# Editing a nanobody against a bacterial ABM domain-containing protein

The target is a bacterial ABM domain-containing protein, and the binder is a nanobody (VHH).

Target sequence: MSVHVLIERRFKGSPYPEHLQAIANFRIRAMEQGGYIRGETFVSREDPREVLVLSVWSSAEQWEKWLACEERRKLEEEMAAYLDGDSRIRVLRMAADYVSEAYSAGAGGE

Starting design: QVQLVETGGGLVQPGGSLRLSCTASGFTYPIEMMTWYRQAPGKQRELVAVIAFLTNTTNYTDSVRGRFTISRDNTKNMVYLQMNSLKPEDTAVYYCNVNFSKSWGQGTQVTVSS

Folding the sequences together gives this model.
Amino acid sequence: MSVHVLIERRFKGSPYPEHLQAIANFRIRAMEQGGYIRGETFVSREDPREVLVLSVWSSAEQWEKWLACEERRKLEEEMAAYLDGDSRIRVLRMAADYVSEAYSAGAGGE
Amino acid sequence: QVQLVETGGGLVQPGGSLRLSCTASGFTYPIEMMTWYRQAPGKQRELVAVIAFLTNTTNYTDSVRGRFTISRDNTKNMVYLQMNSLKPEDTAVYYCNVNFSKSWGQGTQVTVSS
């Protein structure tokens, strides 16, 4: 079952090109991992210090393999100096998948 | 605020074992992973072990792989580090962390001495 991952980062000031390039490096490295499907980076219209990354992975296991790897940790450490607070990660599934599972829950499905 | 409390450190002989625990509290967002780091005197803090919470996916630095095991209680924001076959080079203050948080606890001292 695929998962959608939202990562929210707030920068100390409006991000410079190198900050956005660092986020692009995350995407490039993520694209090299097994299970990566797609991703997009967004900047808030209301506050350009807020940057959101949406990515889609074939499974939670593939996402967590990337999340837990040393390469990703090093990228996050490099970015931390520019951030105002912690990165926030939310792992989501499609509402249709939730509804399908809830409808069959009484039958003992997963 | 996130609070991190590490326990379980101590003095042990080479080849011995210790089990560390970490409790995390005060955060307002889901914990996606917890990490053990260590810092020896005069050295930079280094990664030891990681556990991601959805599938209990783990990773380890090469120098501890096969000797250390990270685990968690699925119902709590607690993680453990089982350290076996301890060596003098494992001597350090051990810290846990949540989701690359900027918050740190005081750590727990592990000393391996013959």

Numbering runs sequentially along each chain. All structures and binding effects are computed, not measured, and may be mistaken.

The binder's CDR2 lies against a target helix, with F53, L54 and T55 hydrogen-bonding to target E64. Binder M33 and F100 pack on target L67, while framework Y37 and L47 meet target R73. Binder Y29, S101 and K102 hydrogen-bond to target loop residue D86. This design is the first running best.

## Step 1: Y29D/T57K/F100I

Binder Y29 hydrogen-bonds to target D86, T57 packs on target E64 and K65, and F100 on target L67, R73 and E76. In silico, the variant's affinity declines sharply relative to the running best. No reliable pose emerges. Placing aspartate near target D86 and lysine near target K65 may cause repulsion, but the edits cannot be separated.

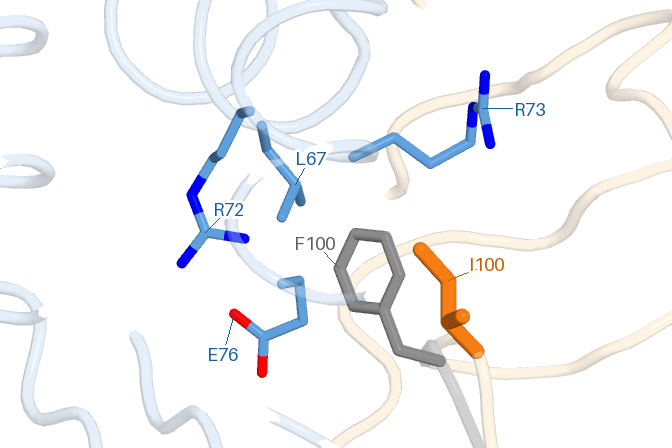
F100I overlaid on the earlier pose near target L67, R73 and E76, with the old side chain gray, the new one orange and target residues blue. Dashes in these pictures mark polar contacts in a single prediction; the description keeps to bonds found in a majority of the models.

## Step 2: E32W/F53V/T57V

Binder E32 packs on target I89, F53 bonds to target E64 through backbone, and T57 rests on target E64 and K65. With these edits applied, binding is presumably enhanced, and all are carried forward.

W32 reaches target L67 as well as I89, and both valines keep their predecessors' contacts. Binder M33 gains target A68, while binder Y29, Y37 and F100 lose target D86, R73 and E76, respectively. Removing a charge beside hydrophobic residues may help, though no edit can be credited alone.

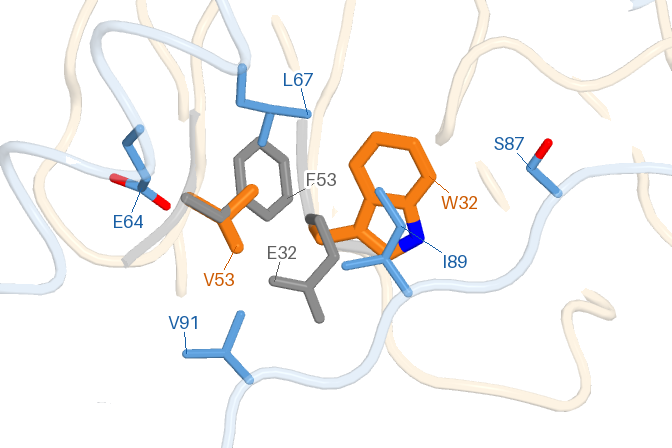
E32W and F53V with target E64, L67 and I89.

## Step 3: M33A/F100Y

Binder M33 packs on target L67 and A68, and F100 on target R73. Set against the running best, the variant is predicted to bind more strongly, so both edits stay.

A33 makes no persistent contact here. Y100 keeps target R73 and adds a hydrogen bond to the backbone of target L67. The new hydroxyl is a plausible contributor, perhaps given room by the smaller alanine.

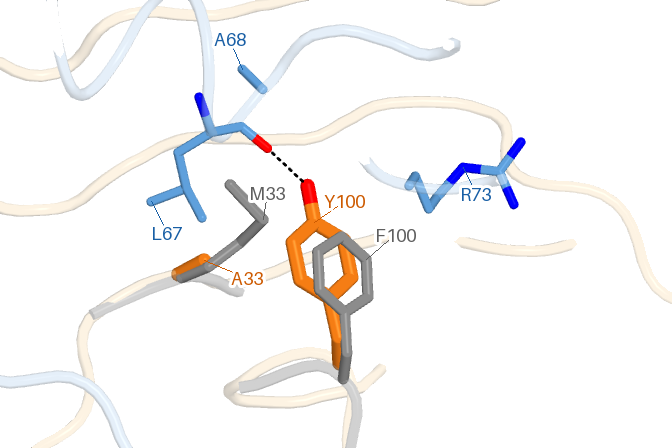
F100Y and M33A with target L67, A68 and R73.

## Step 4: V53I/N59D/Y100E

Binder V53 bonds to target E64, N59 to the backbone of target A68, and Y100 to that of target L67. In silico, affinity falls far below the running best.

The nanobody adopts a different pose: I53 has no lasting contact, D59 forms a salt bridge with target R27, and E100 bonds to target Q21. The new acids may suit the original site poorly, and their contacts elsewhere apparently do not compensate.

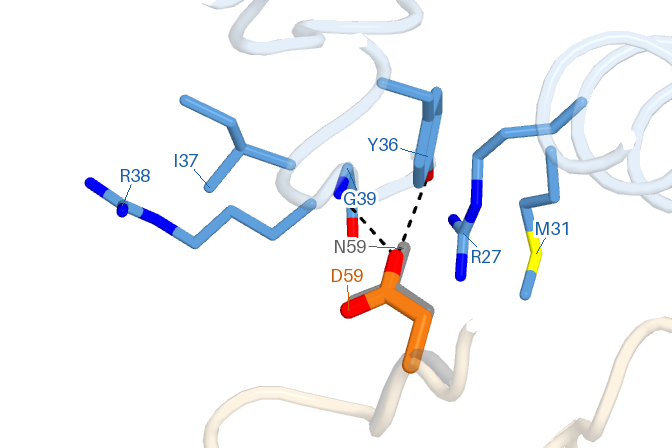
N59D with target R27, M31, Y36 and R38.

## Step 5: L54P/T55V

Binder L54 and T55 both hydrogen-bond to target E64; L54 also packs on target V91, and T55 on target A60 and E61. With L54P/T55V applied, binding is presumably much reduced.

P54 only grazes target E64, and V55 keeps the backbone bond but not the side-chain one. Binder N56 and V57 gain backbone bonds to target E64, while V53 loses its own. Proline lacks an amide hydrogen and valine a hydroxyl, so either could disturb the grip on this carboxylate.

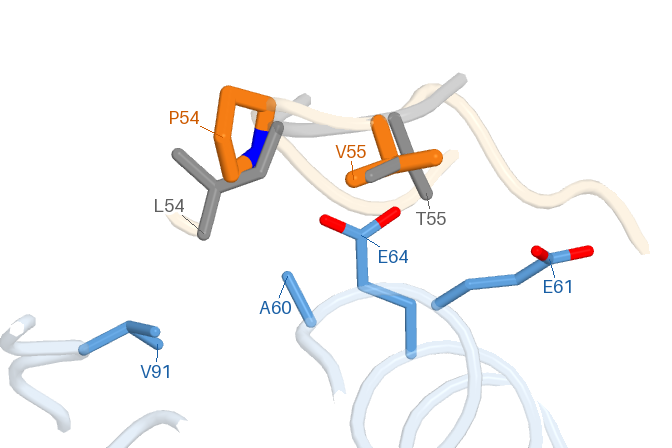
T55V and L54P with target A60, E61, E64 and V91.

## Step 6: A52V/Y100R

Binder A52 packs on target E64, while Y100 bonds to target L67 and packs on R73. Compared with the running best, the variant's predicted binding is far inferior. The model finds no dependable pose. Valine may crowd CDR2, or arginine may repel target R73.

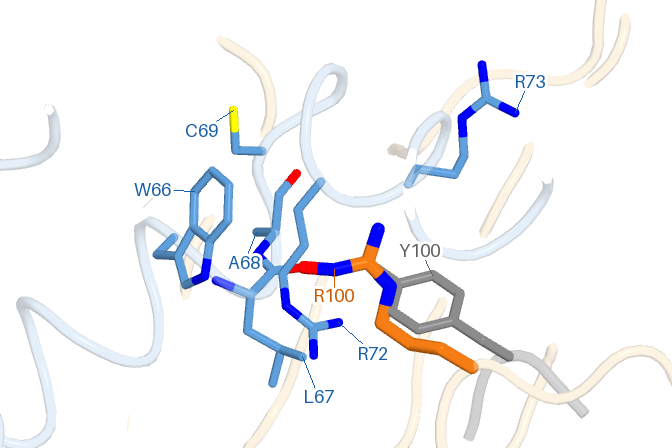
Y100R with target L67, R72 and R73.

## Step 7: T55N

Binder T55 packs on target A60 and E61 and bonds to target E64 through backbone and side chain. In silico, the T55N variant's affinity drops steeply. It has no convincing pose. Asparagine can also donate hydrogen bonds, so threonine's particular reach and branched shape probably matter.

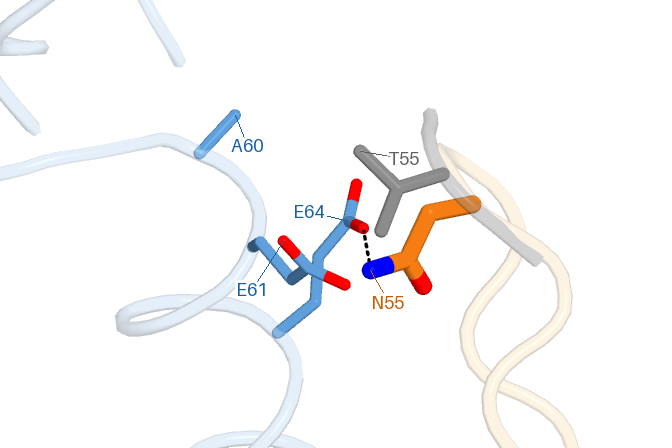
T55N with target A60, E61 and E64.

## Step 8: A52G/T55S/Y100H

Binder A52 and T55 contact target E64, and Y100 contacts target L67 and R73. With these edits applied, binding is presumably far weaker.

G52 scarcely meets target E64, S55 loses target A60 and the side-chain bond to E64, and H100 has no stable contact. Each replacement is smaller, which may leave the interface underfilled.

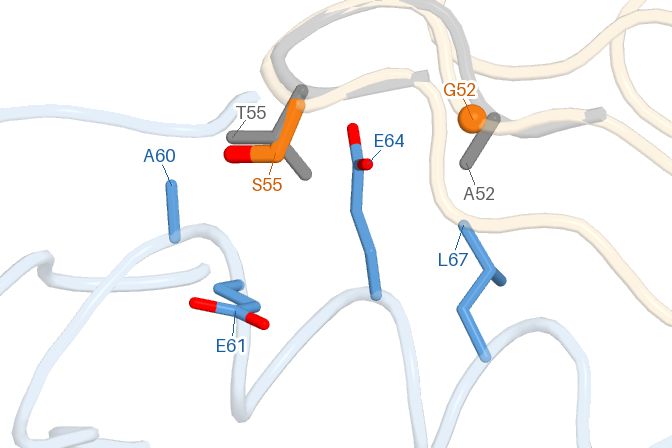
T55S and A52G with target A60, E61, E64 and L67.

## Step 9: V50Y

Binder V50 packs on target A68. Set against the running best, V50Y is predicted to bind far less well. No trustworthy pose results, and the likely reason is too little room for a ring against the helix.

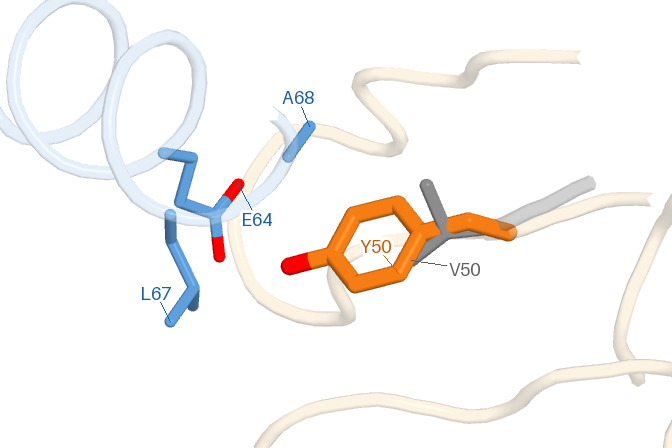
V50Y with target E64, L67 and A68.

## Step 10: A52K/L54N/N59Y

Binder A52 packs on target E64, L54 on target E64 and V91, and N59 bonds to the backbone of target A68. In silico, affinity declines greatly. The variant settles into no credible pose. Added bulk at 52 or 59, or lost hydrophobic packing at 54, could each be responsible.

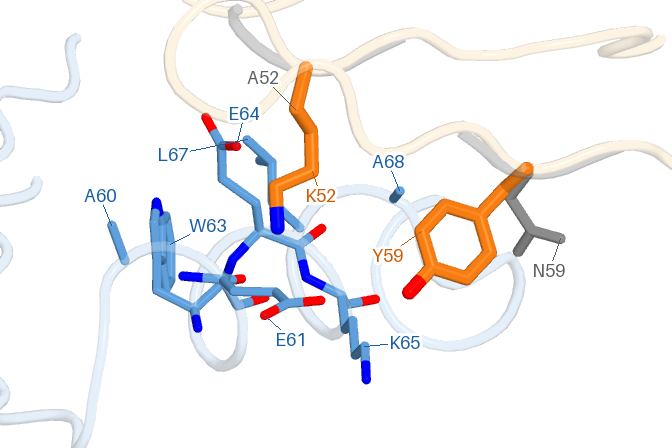
N59Y and A52K overlaid on the earlier pose near target E64, K65, L67 and A68.

## Step 11: L54D

Binder L54 packs on target E64 and V91, and its backbone bonds to E64. With L54D applied, binding is presumably reduced.

D54 keeps the backbone bond but loses the packing and brings a negative charge close to target E64. Binder V53 also loses its bond there. Repulsion and lost hydrophobic contact probably both contribute.

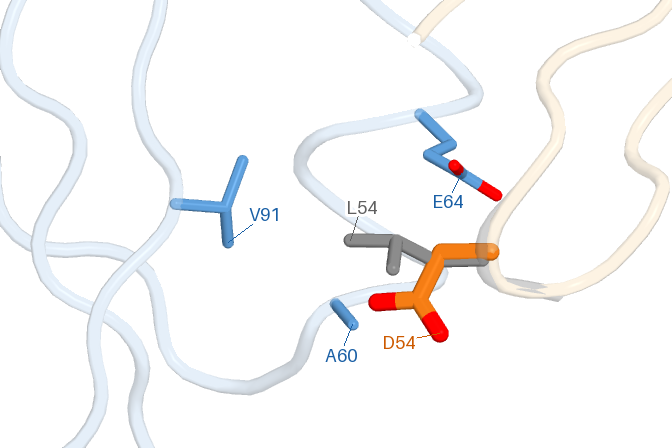
L54D with target A60, E64 and V91.

## Step 12: W32N

Binder W32 packs on target L67 and I89. Against the running best, the W32N variant's computed binding is superior, and the edit is kept.

N32 gives up target L67 but still packs on I89 and now hydrogen-bonds to its backbone. Binder K102 gains packing on target A80. An amide that pairs with the strand's backbone seems more useful here than a large ring.

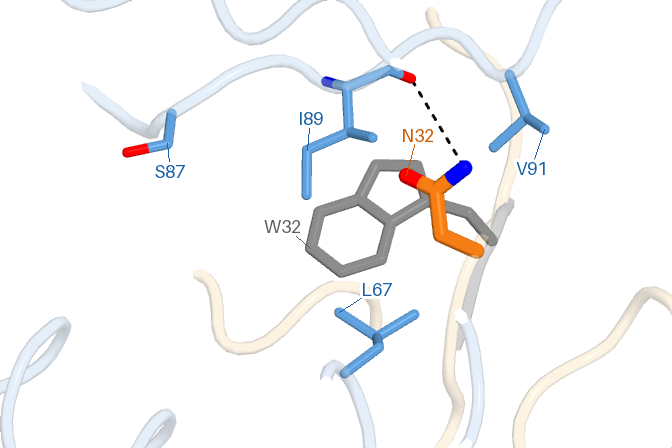
W32N with target L67, S87, I89 and V91.

## Step 13: V57D

Binder V57 packs on target E64 and K65. In silico, the V57D variant's affinity declines relative to the running best. D57 only brushes target E61, E64 and K65. The neighboring glutamates probably disfavor another acid, despite the lysine.

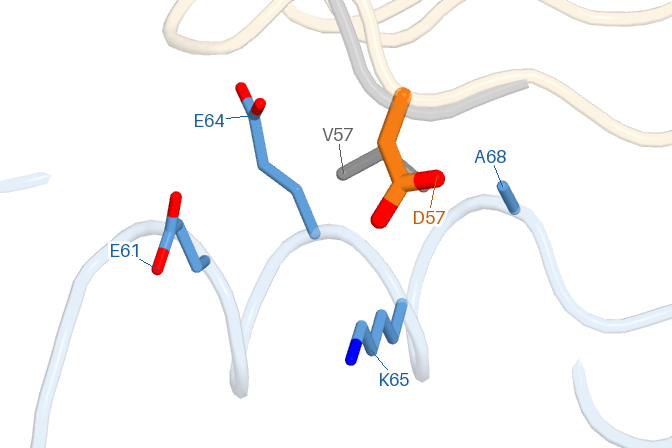
V57D with target E61, E64, K65 and A68.

## Step 14: A52Q

Binder A52 sits against target E64. With A52Q applied, binding is presumably much diminished.

Q52 gains a hydrogen bond to the backbone of target E64. However, binder N32 loses its bond to target I89, and binder L47 and V50 lose target R73 and A68. The longer side chain seems to shift the interface, costing more than its new bond returns.

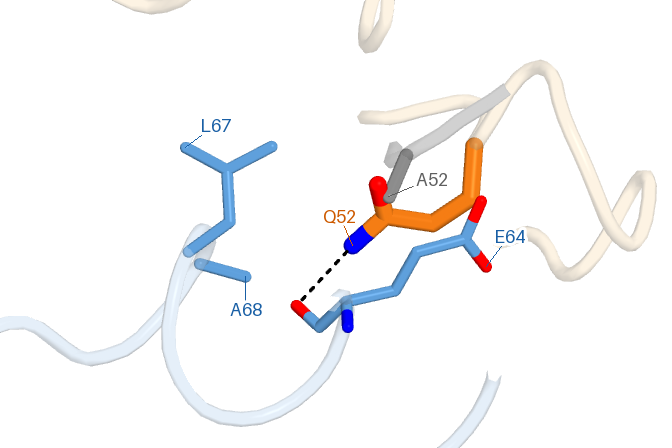
A52Q with target E64, L67 and A68.

## Step 15: V57Y

Binder V57 rests on target E64 and K65. Set against the running best, V57Y is indistinguishable in predicted binding, so valine stays. Y57 keeps both contacts and adds target A68. The position apparently has room for a ring but gains little from it.

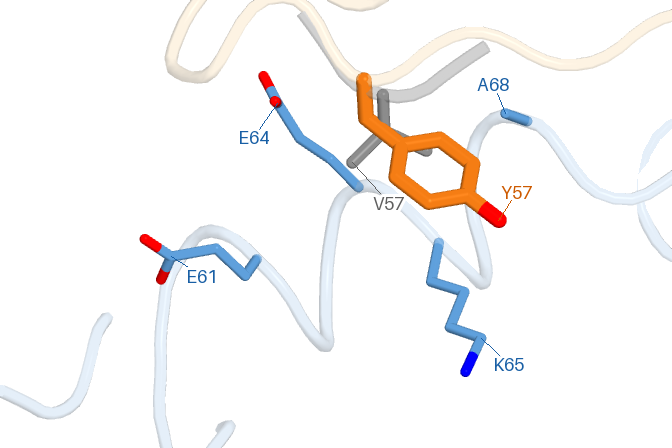
V57Y with target E61, E64, K65 and A68.

## Step 16: Y100L

Binder Y100 packs on target L67 and R73 and bonds to the L67 backbone. In silico, the Y100L variant's affinity falls below the running best. L100 packs on target E76 and E77 instead. Leucine offers neither a hydroxyl nor a flat ring, which probably explains the decline.

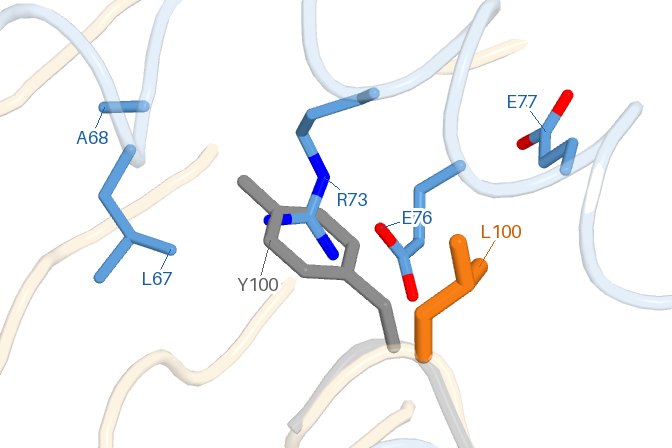
Y100L with target L67, R73, E76 and E77.

## The final design

The overall best comes from step 12 and carries E32N/M33A/F53V/T57V/F100Y. It is predicted to bind far better than the starting design, with a confidently modelled interface.

Final sequence: QVQLVETGGGLVQPGGSLRLSCTASGFTYPINAMTWYRQAPGKQRELVAVIAVLTNVTNYTDSVRGRFTISRDNTKNMVYLQMNSLKPEDTAVYYCNVNYSKSWGQGTQVTVSS

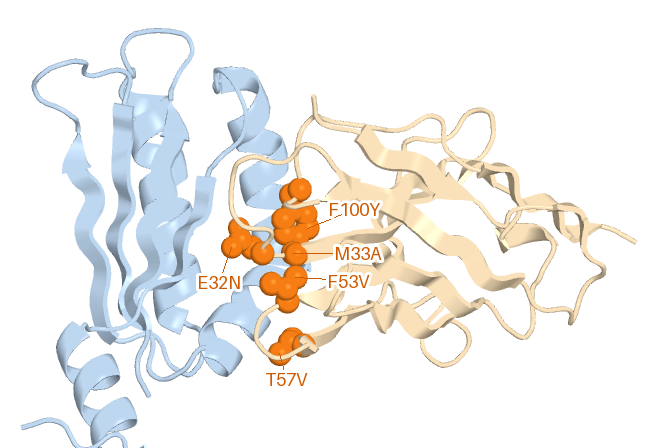
The final complex, with the target pale blue, the binder pale orange and side chains that differ from the start as orange spheres.

## What this target wants

The predictions favor a close CDR2 fit around target E64, with hydrogen bonds from the backbone of binder 53 to 55 and the T55 hydroxyl. They favor alanine at binder 52, a compact residue at 50, and hydrophobic leucine at 54 against target V91. Binder 57 accepts valine or tyrosine.

Around this core, the preferred side chains bond to target backbone: binder N32 to I89 and binder Y100 to L67, with its ring against target R73. Binder N59 and K102 also hold target backbone, at A68 and around L83, though neither was tested alone.

The predictions argue against acids at binder 54 or 57, added bulk at 50 or 52, and replacing T55 or Y100. An extra contact is unlikely to help if it displaces existing ones.